Designing a minibinder against a DUF7793 domain

A tyrosine lay at the heart of this site, on a target helix lined with hydrophobic and acidic side chains. The target was a DUF7793 domain-containing protein from Bacteroidota, possibly one domain of a longer chain, and the binder had 90 residues. All structures and outcomes described here came from a prediction model, and real binding may differ.

Target sequence: MAHTLSTKLQEATIELSMGLYTIRFHAESVLDLNHVKRVEEARRELVRGGEGPVLVLIPKNVALVEQEALAWMGSPDAMAGVPARAIVVPSSIQVLRDRIRWALFKPSVAFRVFRNPQVAKGWVLDTWYDDQIGHEVDAFVGLESEE

Starting binder sequence: DILNAENLTEAQRERIRRANRAHFLFQLHLRLRRLLSSPSFVAAVAAKNPKAPALLSAKAQKLFDDYKRIMAQNEKEEAEDKARKKKKKQ

Computed backbone of the complex, before any changes:
Amino acid sequence: MAHTLSTKLQEATIELSMGLYTIRFHAESVLDLNHVKRVEEARRELVRGGEGPVLVLIPKNVALVEQEALAWMGSPDAMAGVPARAIVVPSSIQVLRDRIRWALFKPSVAFRVFRNPQVAKGWVLDTWYDDQIGHEVDAFVGLESEE
Amino acid sequence: DILNAENLTEAQRERIRRANRAHFLFQLHLRLRRLLSSPSFVAAVAAKNPKAPALLSAKAQKLFDDYKRIMAQNEKEEAEDKARKKKKKQ
């Protein structure tokens, strides 16, 4: 019997199911820096430990999405304990990649922005599992990552 | 099917977290077993370390054993909670 653990905030509903966190922002919500930080704090407190991949769903009728808030969700602070994060942004919202480019292209950061929620969910789960499998294989063949 | 976090005890939340962890271990087990069933993968890792296929097989088994152990502990704790609630109602 798989259960989905859920909590509802003013800005978003947060769910944990089968090891995946899903943050679904509500209609007419405002995604500024302060709001996204509070939502991420609540996500981490949903269960003790708060670790796991995160899928963020922004609705097409969102009121506002700040580029700084999108960028923060890929920052080291936001990615702590998050092996992968995918953000689904509606086509009505422009994504200024030069404002978040560094987070998107650093080798140690598994953070991506998507238009399609099914593609995003597949990517975040596969990234998580494949990264872990790679670590297990490397440990046994004597290959270690050099920084 | 959907449980509201504010209506759960901390013990219930901990069991859900452990079950989610256990399902993750099970998924890793399945993926590792799939890799180990590939002759080309086995040959590639054996070329780098002849012991690697056996070590990876042991790891796959440990992942499955850990999954089973965690789920069994959750079932035991749930049964103990039900028994305690039944005594308090009497």
């Amino acid at each position: 019997m798989a259960h989905t653990l859920s909590t509802k905030l003013q800005e978003a509903t947060i769910e944990l199911s089968m090891g995946l966190y899903t943050i679904r922002f509500h209609a007419e919500s405002v995604l500024d820096l302060n709001h996204v930080k509070r939502v991420e704090e609540a996500r981490r407190e949903l269960v003790r430990g708060g670790e796991g991949p995160v899928l963020v769903l922004i609705p097409k009728n969102v009121a506002l999405v700040e580029q700084e808030a999108l960028a923060w969700m890929g920052s080291p602070d936001a990615m702590a304990g998050v092996p992968a994060r995918a953000i689904v942004v509606p086509s009505s919202i422009q994504v200024l990649r030069d404002r978040i480019r560094w987070a998107l292209f650093k080798p140690s950061v598994a953070f991506r922005v998507f238009r399609n929620p099914q593609v995003a969910k597949g990517w975040v789960l596969d990234t998580w599992y494949d990264d872990q499998i790679g670590h297990e294989v490397d440990a046994f063949v004597g290959l270690e990552s050099e920084e | 099917d959907i449980l509201n976090a504010e209506n759960l005890t901390e013990a219930q939340r901990e069991r859900i977290r452990r079950a989610n962890r256990a399902h993750f271990l099970f998924q890793l087990h399945l993926r590792l077993r799939r890799l180990l069933s590939s002759p080309s993968f086995v040959a590639a890792v054996a070329a780098k370390n002849p012991k690697a296929p056996a070590l990876l097989s042991a790891k796959a088994q440990k992942l499955f054993d850990d999954y089973k152990r965690i789920m069994a502990q959750n079932e035991k704790e749930e049964a103990e909670d039900k028994a305690r609630k039944k005594k308090k109602k009497q």

The binder began with a short strand paired with the target's N-terminal strand. Its first helix ran past target M18 and Y129, while its second and third helices met target E136, V137, F140 and V141. Each trial altered the parent, meaning the best design so far, which was replaced only when a variant outperformed it. Below, target residues are identified as such, and all others belong to the binder.

Trial 1. N4T/I16M/L35M lowered predicted affinity. In the parent, I16 of the first helix rested against target L5, whereas N4 in the strand and L35 only grazed the target. The variant could not be placed reliably. A flexible methionine may have fitted target L5 less well than the branched isoleucine, but the three changes were not separated.

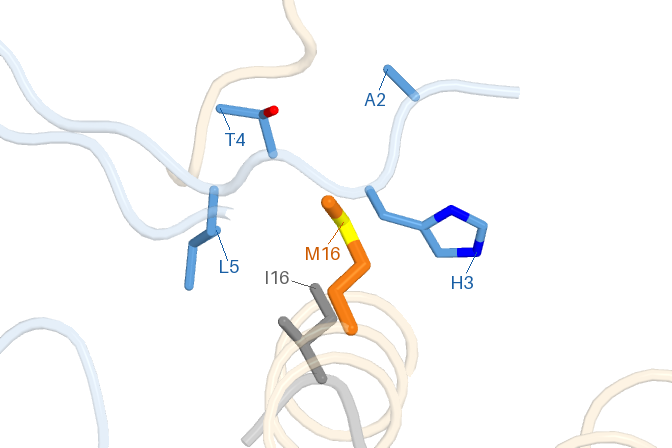
I16M beside target H3, T4 and L5, with the old side chain in gray, the new one in orange and target residues in blue. Dashes in these pictures mark polar contacts in a single prediction; a bond that most other predictions lack is treated as absent in the text.

Trial 2. With N4I/R21Y, predicted binding was essentially unchanged. Position 4 still only brushed target L5 and S6, and position 21 made no lasting contact as either residue. Nearby, E6 gained a hydrogen bond to target T7 and L8 left target L5. Both changed positions seemed peripheral, and the parent was kept.

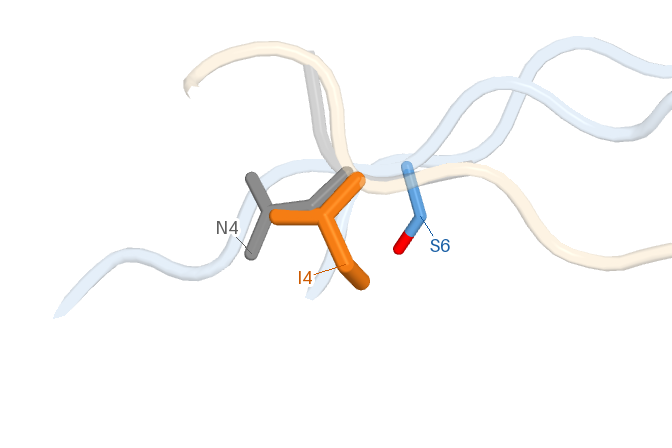
N4I beside target S6.

Trial 3. I16W/F24Q/L28V/V45Y greatly underperformed in silico, and no dependable complex emerged. In the parent's first helix, F24 had covered target W128, Y129 and Q132, and L28 had touched target Y129, Q132 and I133. Glutamine and valine offered less nonpolar surface to this patch. The bulky rings introduced at 16 and 45 may also have crowded target L5 and V141.

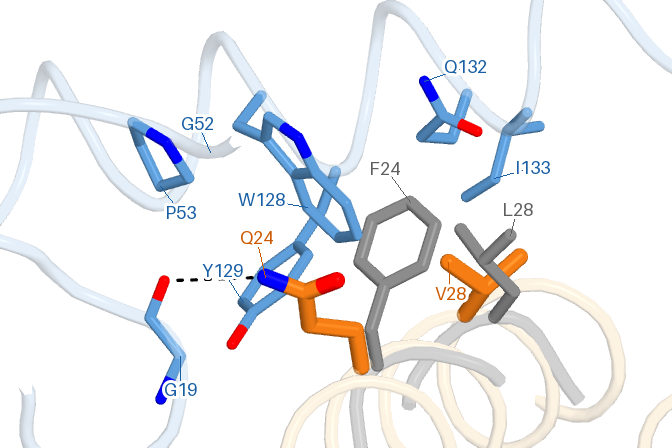
F24Q and L28V near target W128, Y129, Q132 and I133.

Trial 4. I2T/N4S/E10D/N20S was predicted to be harmless, though it did not displace the parent. Threonine preserved the contact with target T4, and position 4 remained marginal. The shorter D10 lost the salt bridge to target R48. S20 only skimmed target L16, M18 and G19, giving up asparagine's hydrogen bond to the target M18 backbone. Neither polar interaction appeared essential.

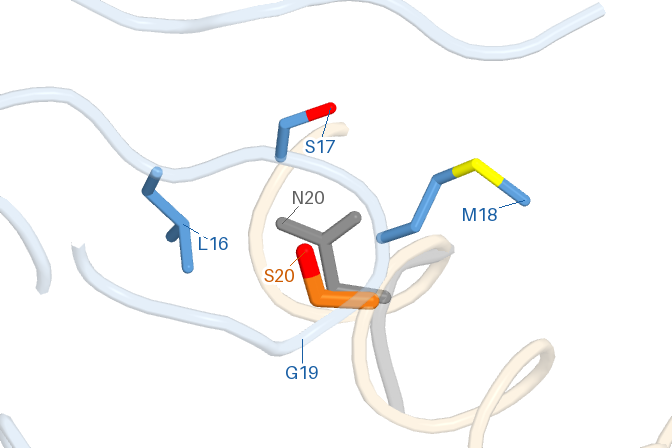
N20S beside target L16, S17, M18 and G19.

Trial 5. R13N/F24D/R31K made the binder much less likely to bind, by the model, and left its position uncertain. R13 had been marginal, but R31 in the first helix had formed a salt bridge with target D126 while lying against target Y129 and I133. Lysine kept the charge without arginine's reach or flat guanidinium group. Aspartate at 24 probably added a penalty by replacing a ring with a charge at an aromatic patch.

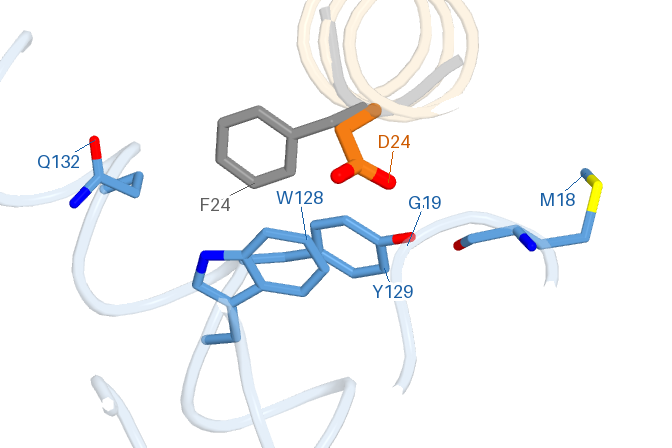
F24D, laid onto the earlier design's pose, near target W128, Y129 and Q132.

Trial 6. Predicted binding was reduced by E10D/F41M/K59M, with no reliable placement. F41 in the second helix had touched target V137. K59 in the third had lain along target E136 and F140, pairing with the glutamate's charge. Because E10D had been tolerated in trial 4, the methionines were the likelier cause, one removing a ring and the other a charge.

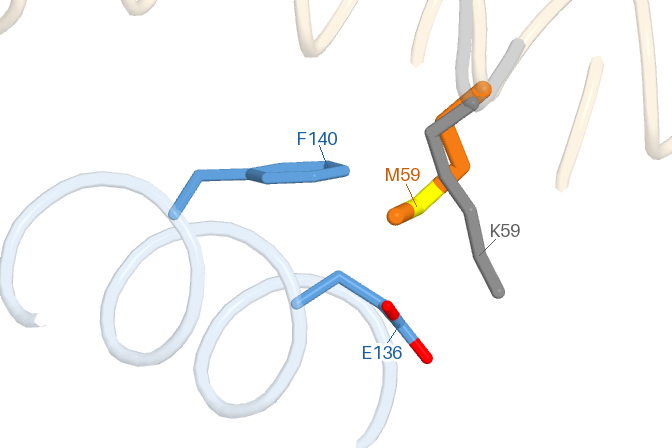
K59M beside target E136 and F140.

Trial 7. V45Y/L56S was predicted to be harmful, and the model did not settle on a complex. V45 in the second helix had met target V141, and L56 in the third had met target V137 and F140. Tyrosine may have been too large for this hydrophobic surface, or serine too small and polar.

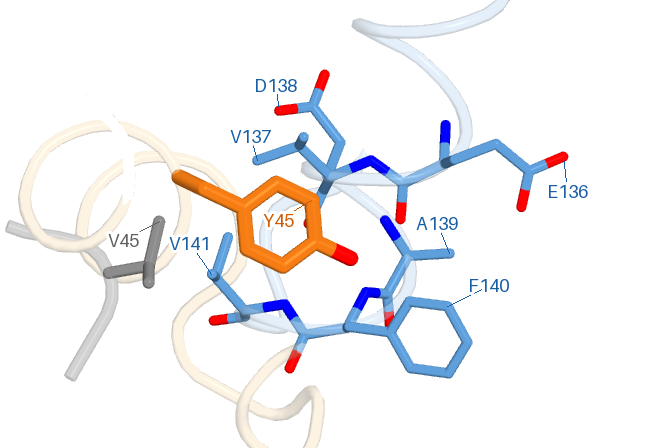
V45Y, laid onto the earlier design's pose, near target V137, F140 and V141.

Trial 8. For R31V/K48Y, predicted affinity was lower and the binding geometry unresolved. Valine could not reproduce the salt bridge from R31 to target D126, and was probably too short to cover target Y129. Tyrosine also replaced the flexible lysine that had touched target L143, so the loss could not be assigned to position 31 alone.

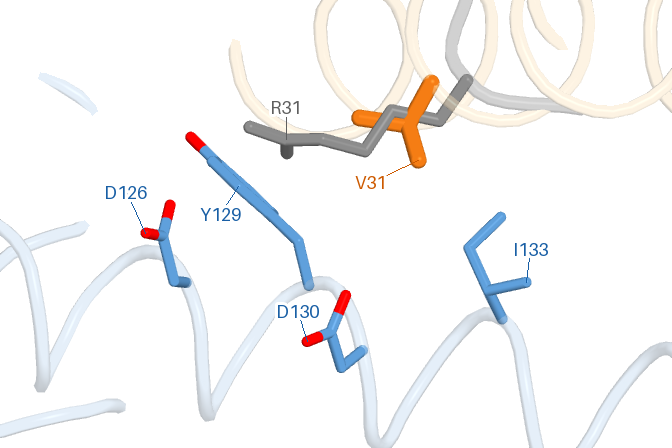
R31V among target D126, Y129, D130 and I133.

Trial 9. I2T/A19E improved predicted binding, and the variant became the parent. Threonine, a branched residue well suited to strands, stayed against target T4. In the first helix, A19 had made no lasting contact, whereas glutamate reached target A2 and hydrogen-bonded to target H3. Since I2T had been part of a neutral trial, this added link was the more plausible source of the gain.

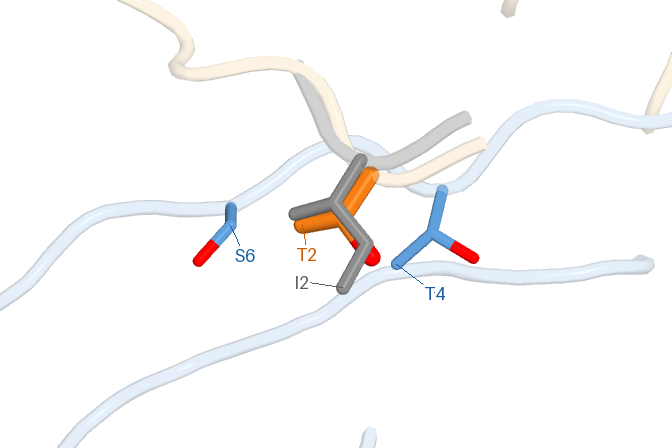
I2T beside target T4 and S6.

Trial 10. T2I/I16N underperformed the new parent in silico. The restored isoleucine only grazed target T4 and S6. N16 still touched target L5, but set a polar amide against a hydrocarbon side chain, probably a poorer match. Elsewhere, N20 lost its packing against target M18, and R17 came close to the like charge of target R48.

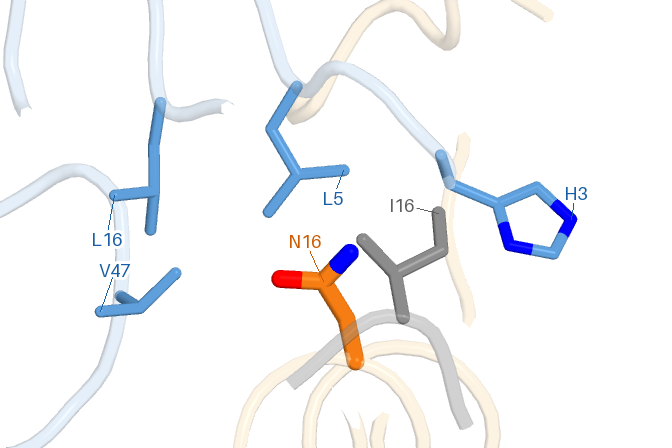
I16N near target H3, L5, L16 and V47.

Trial 11. Predicted affinity was far lower for T2I/Q27R/A52R, which had no trustworthy placement. Q27 in the first helix had rested on target Y129, and A52 in the third had lain just within reach of target F140 and V141. Long, charged arginines may have been hard to accommodate at either place. Isoleucine at 2, already present in the starting design, seemed a less likely cause.

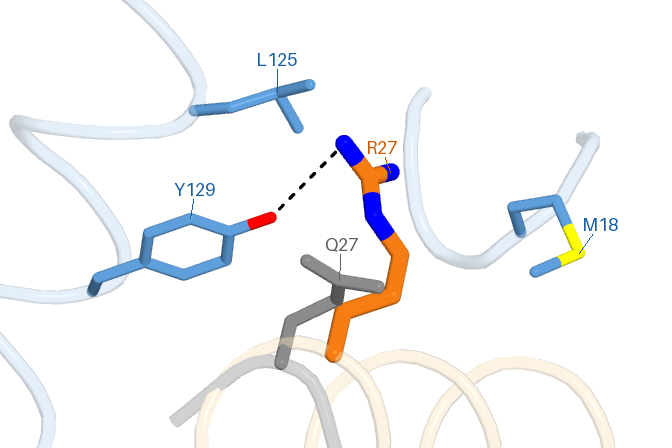
Q27R near target M18, L125 and Y129.

Trial 12. E6L/E19D/L55V/K59L reduced predicted binding. Position 6 stayed marginal. The shorter D19 hydrogen-bonded to the backbone of target H3 but no longer reached target A2. V55 kept its contact with target F140, while L59 lost both that ring and the salt bridge to target E136. T2 also left target T4, and N20 left target M18. These scattered losses apparently outweighed a new contact between L35 and target I133.

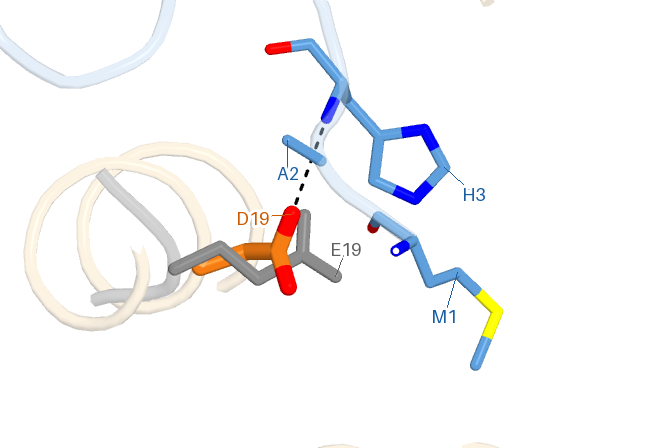
E19D beside target M1, A2 and H3.

Trial 13. N20S/L28I/A44S outperformed the parent in silico and was carried forward. Serine exchanged asparagine's broader contacts for a hydrogen bond to the backbone of target G19. I28 met target Y129, Q132 and I133 as leucine had, and position 44 stayed clear of the target. A small polar residue may have suited this loop, but N20S had brought no evident gain in trial 4, and the contacts did not fully explain the result.

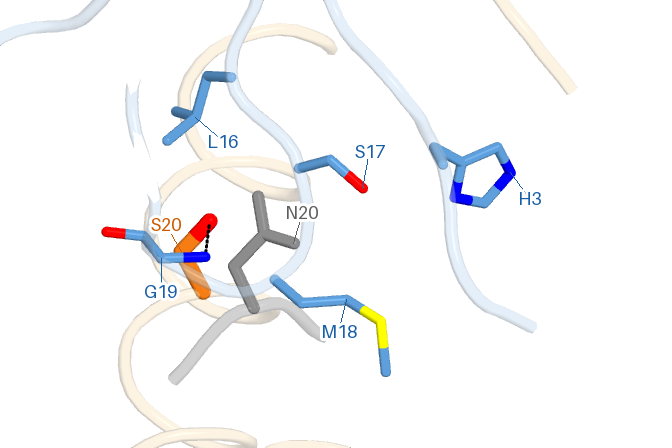
N20S near target H3, L16, M18 and G19.

Trial 14. The model judged F24Y/L32F less likely to bind. Y24 retained the aromatic contacts and added a hydrogen bond to target Q132, while F32 in the first helix reached target E136 as well as target I133. The contacts thus gave no clear reason for the decline. Crowding, or the cost of burying a hydroxyl, was possible.

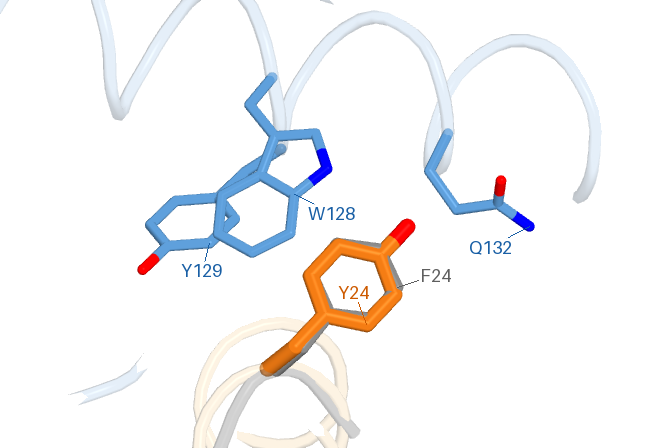
F24Y beside target W128, Y129 and Q132.

Trial 15. N4P/R31A was predicted to be very harmful. In this parent, R31 formed salt bridges with both target D126 and D130 and lay against target Y129. Alanine lost all of these and touched only target I133, from which L32 withdrew. That loss was the most evident explanation, although proline may also have strained the binder's strand.

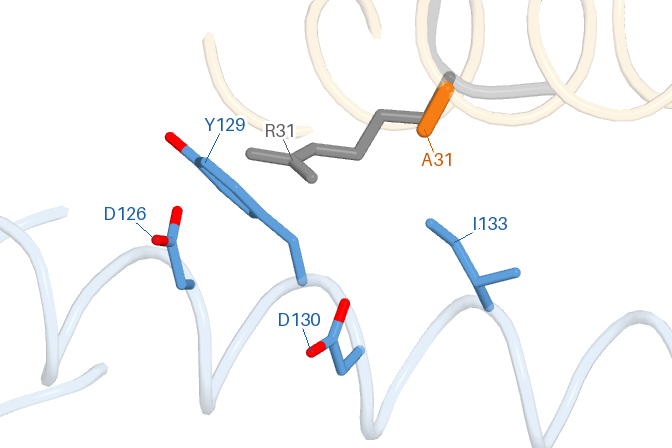
R31A among target D126, Y129, D130 and I133.

Trial 16. With L3E/L55I, predicted binding was sharply reduced. E3 preserved the backbone hydrogen bonds to target T4 and S6 but lost leucine's side-chain contact with target H3. I55 no longer held target F140, while V45 left target V141 and K59 lost its packing against target E136. Both ends of the interface seemed to have loosened, showing that strand pairing alone did not preserve the predicted fit.

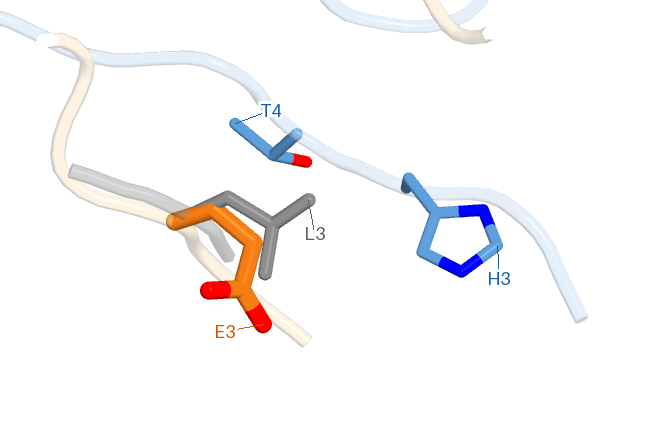
L3E beside target H3 and T4.

Trial 17. E10D/K59E left predicted affinity about the same, and the parent stood. D10 again lost the salt bridge to target R48. E59 placed a negative charge near target E136, yet still lay against that residue and target F140. New contacts from I16 to target H3 and from A52 to target V141 may have compensated. Packing at 59 appeared to matter more than charge.

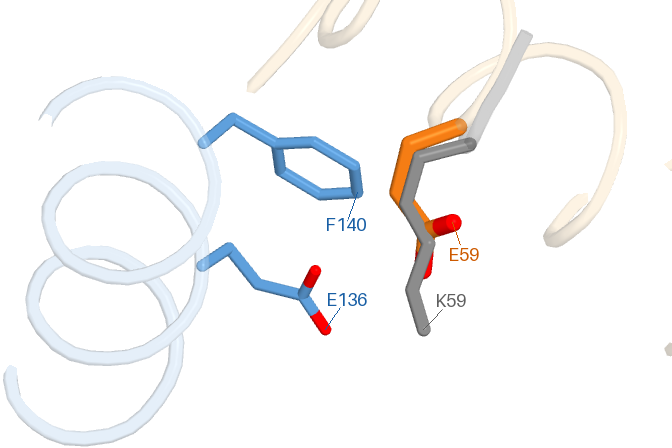
K59E beside target E136 and F140.

Trial 18. Predicted affinity was higher with L8A/I28L/K59R/L63F, and this variant became the parent. R59 kept lysine's contacts and salt bridge, and F63 extended the third helix's footprint by reaching target E136, which leucine had not. Restoring L28 preserved that position's contacts. In the loop after the strand, A8 largely released target L5, while L3 shifted onto it from target H3. The added ring was a plausible contributor, but no change was tested alone.

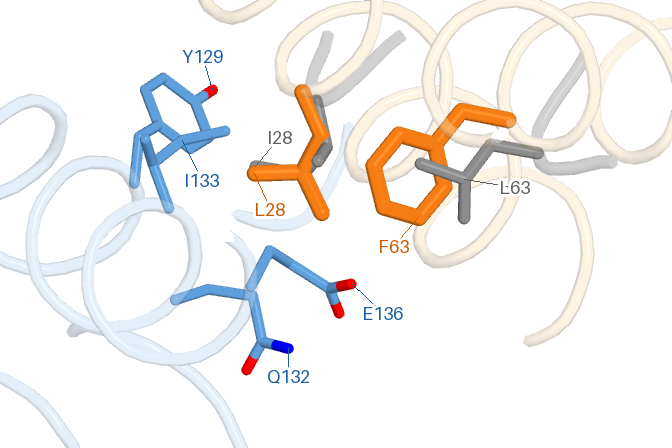
I28L and L63F near target Y129, Q132, I133 and E136.

Trial 19. S20L/N49Q underperformed by a wide margin in silico. Leucine touched target L16 and G19 but could not make serine's hydrogen bond. In the loop after the second helix, N49 had hydrogen-bonded to the backbone of target F140 and touched target V141, whereas the longer glutamine engaged target E144 instead. L28 also lost target Y129 and Q132, and R17 lost its packing on target R48, suggesting that the larger side chains had displaced the binder.

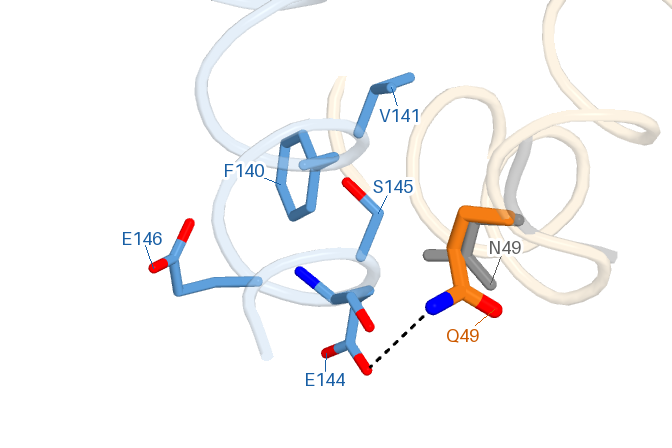
N49Q near target F140, V141 and E144.

The best design was the variant from trial 18, which differed from the start by I2T/L8A/A19E/N20S/A44S/K59R/L63F. Its predicted binding was greatly improved over the starting design, and its interface was modelled with confidence.

Final binder sequence: DTLNAENATEAQRERIRRESRAHFLFQLHLRLRRLLSSPSFVASVAAKNPKAPALLSARAQKFFDDYKRIMAQNEKEEAEDKARKKKKKQ

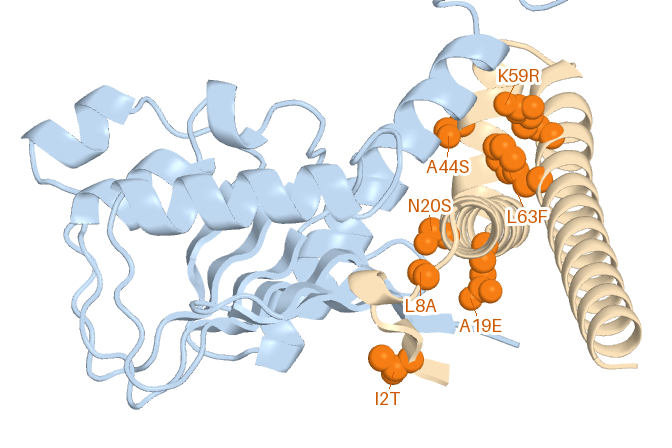
The whole final complex, with the target in pale blue, the binder in pale orange and the side chains that differ from the start as orange spheres.

Because changes came in groups, the preferences at single positions remained inferences. At the target's N-terminal strand, the predictions favored backbone pairing through binder residues 1, 3 and 5, with threonine at 2 and hydrophobic L3 and I16 against target L5. They also favored a glutamate at 19, long enough to reach target A2 and H3, and a small hydrogen-bonding residue at 20 beside target G19.

Around target Y129, the predictions favored phenylalanine at 24, glutamine at 27, leucine or isoleucine at 28, and arginine at 31, which combined packing with salt bridges to target D126 and D130. Farther along, target V137, F140 and V141 were best served by hydrophobic F41, V45, L55 and L56, with N49 reaching the backbone. A long side chain at 59 and a ring at 63 covered target E136 in the best design.

The predictions argued against replacing I16, F24 or R31, adding bulk at 20, 45 or 49, and substituting branched isoleucine or valine for L55. The salt bridges from binder positions 10 and 59 appeared more dispensable than the packing along the target helix.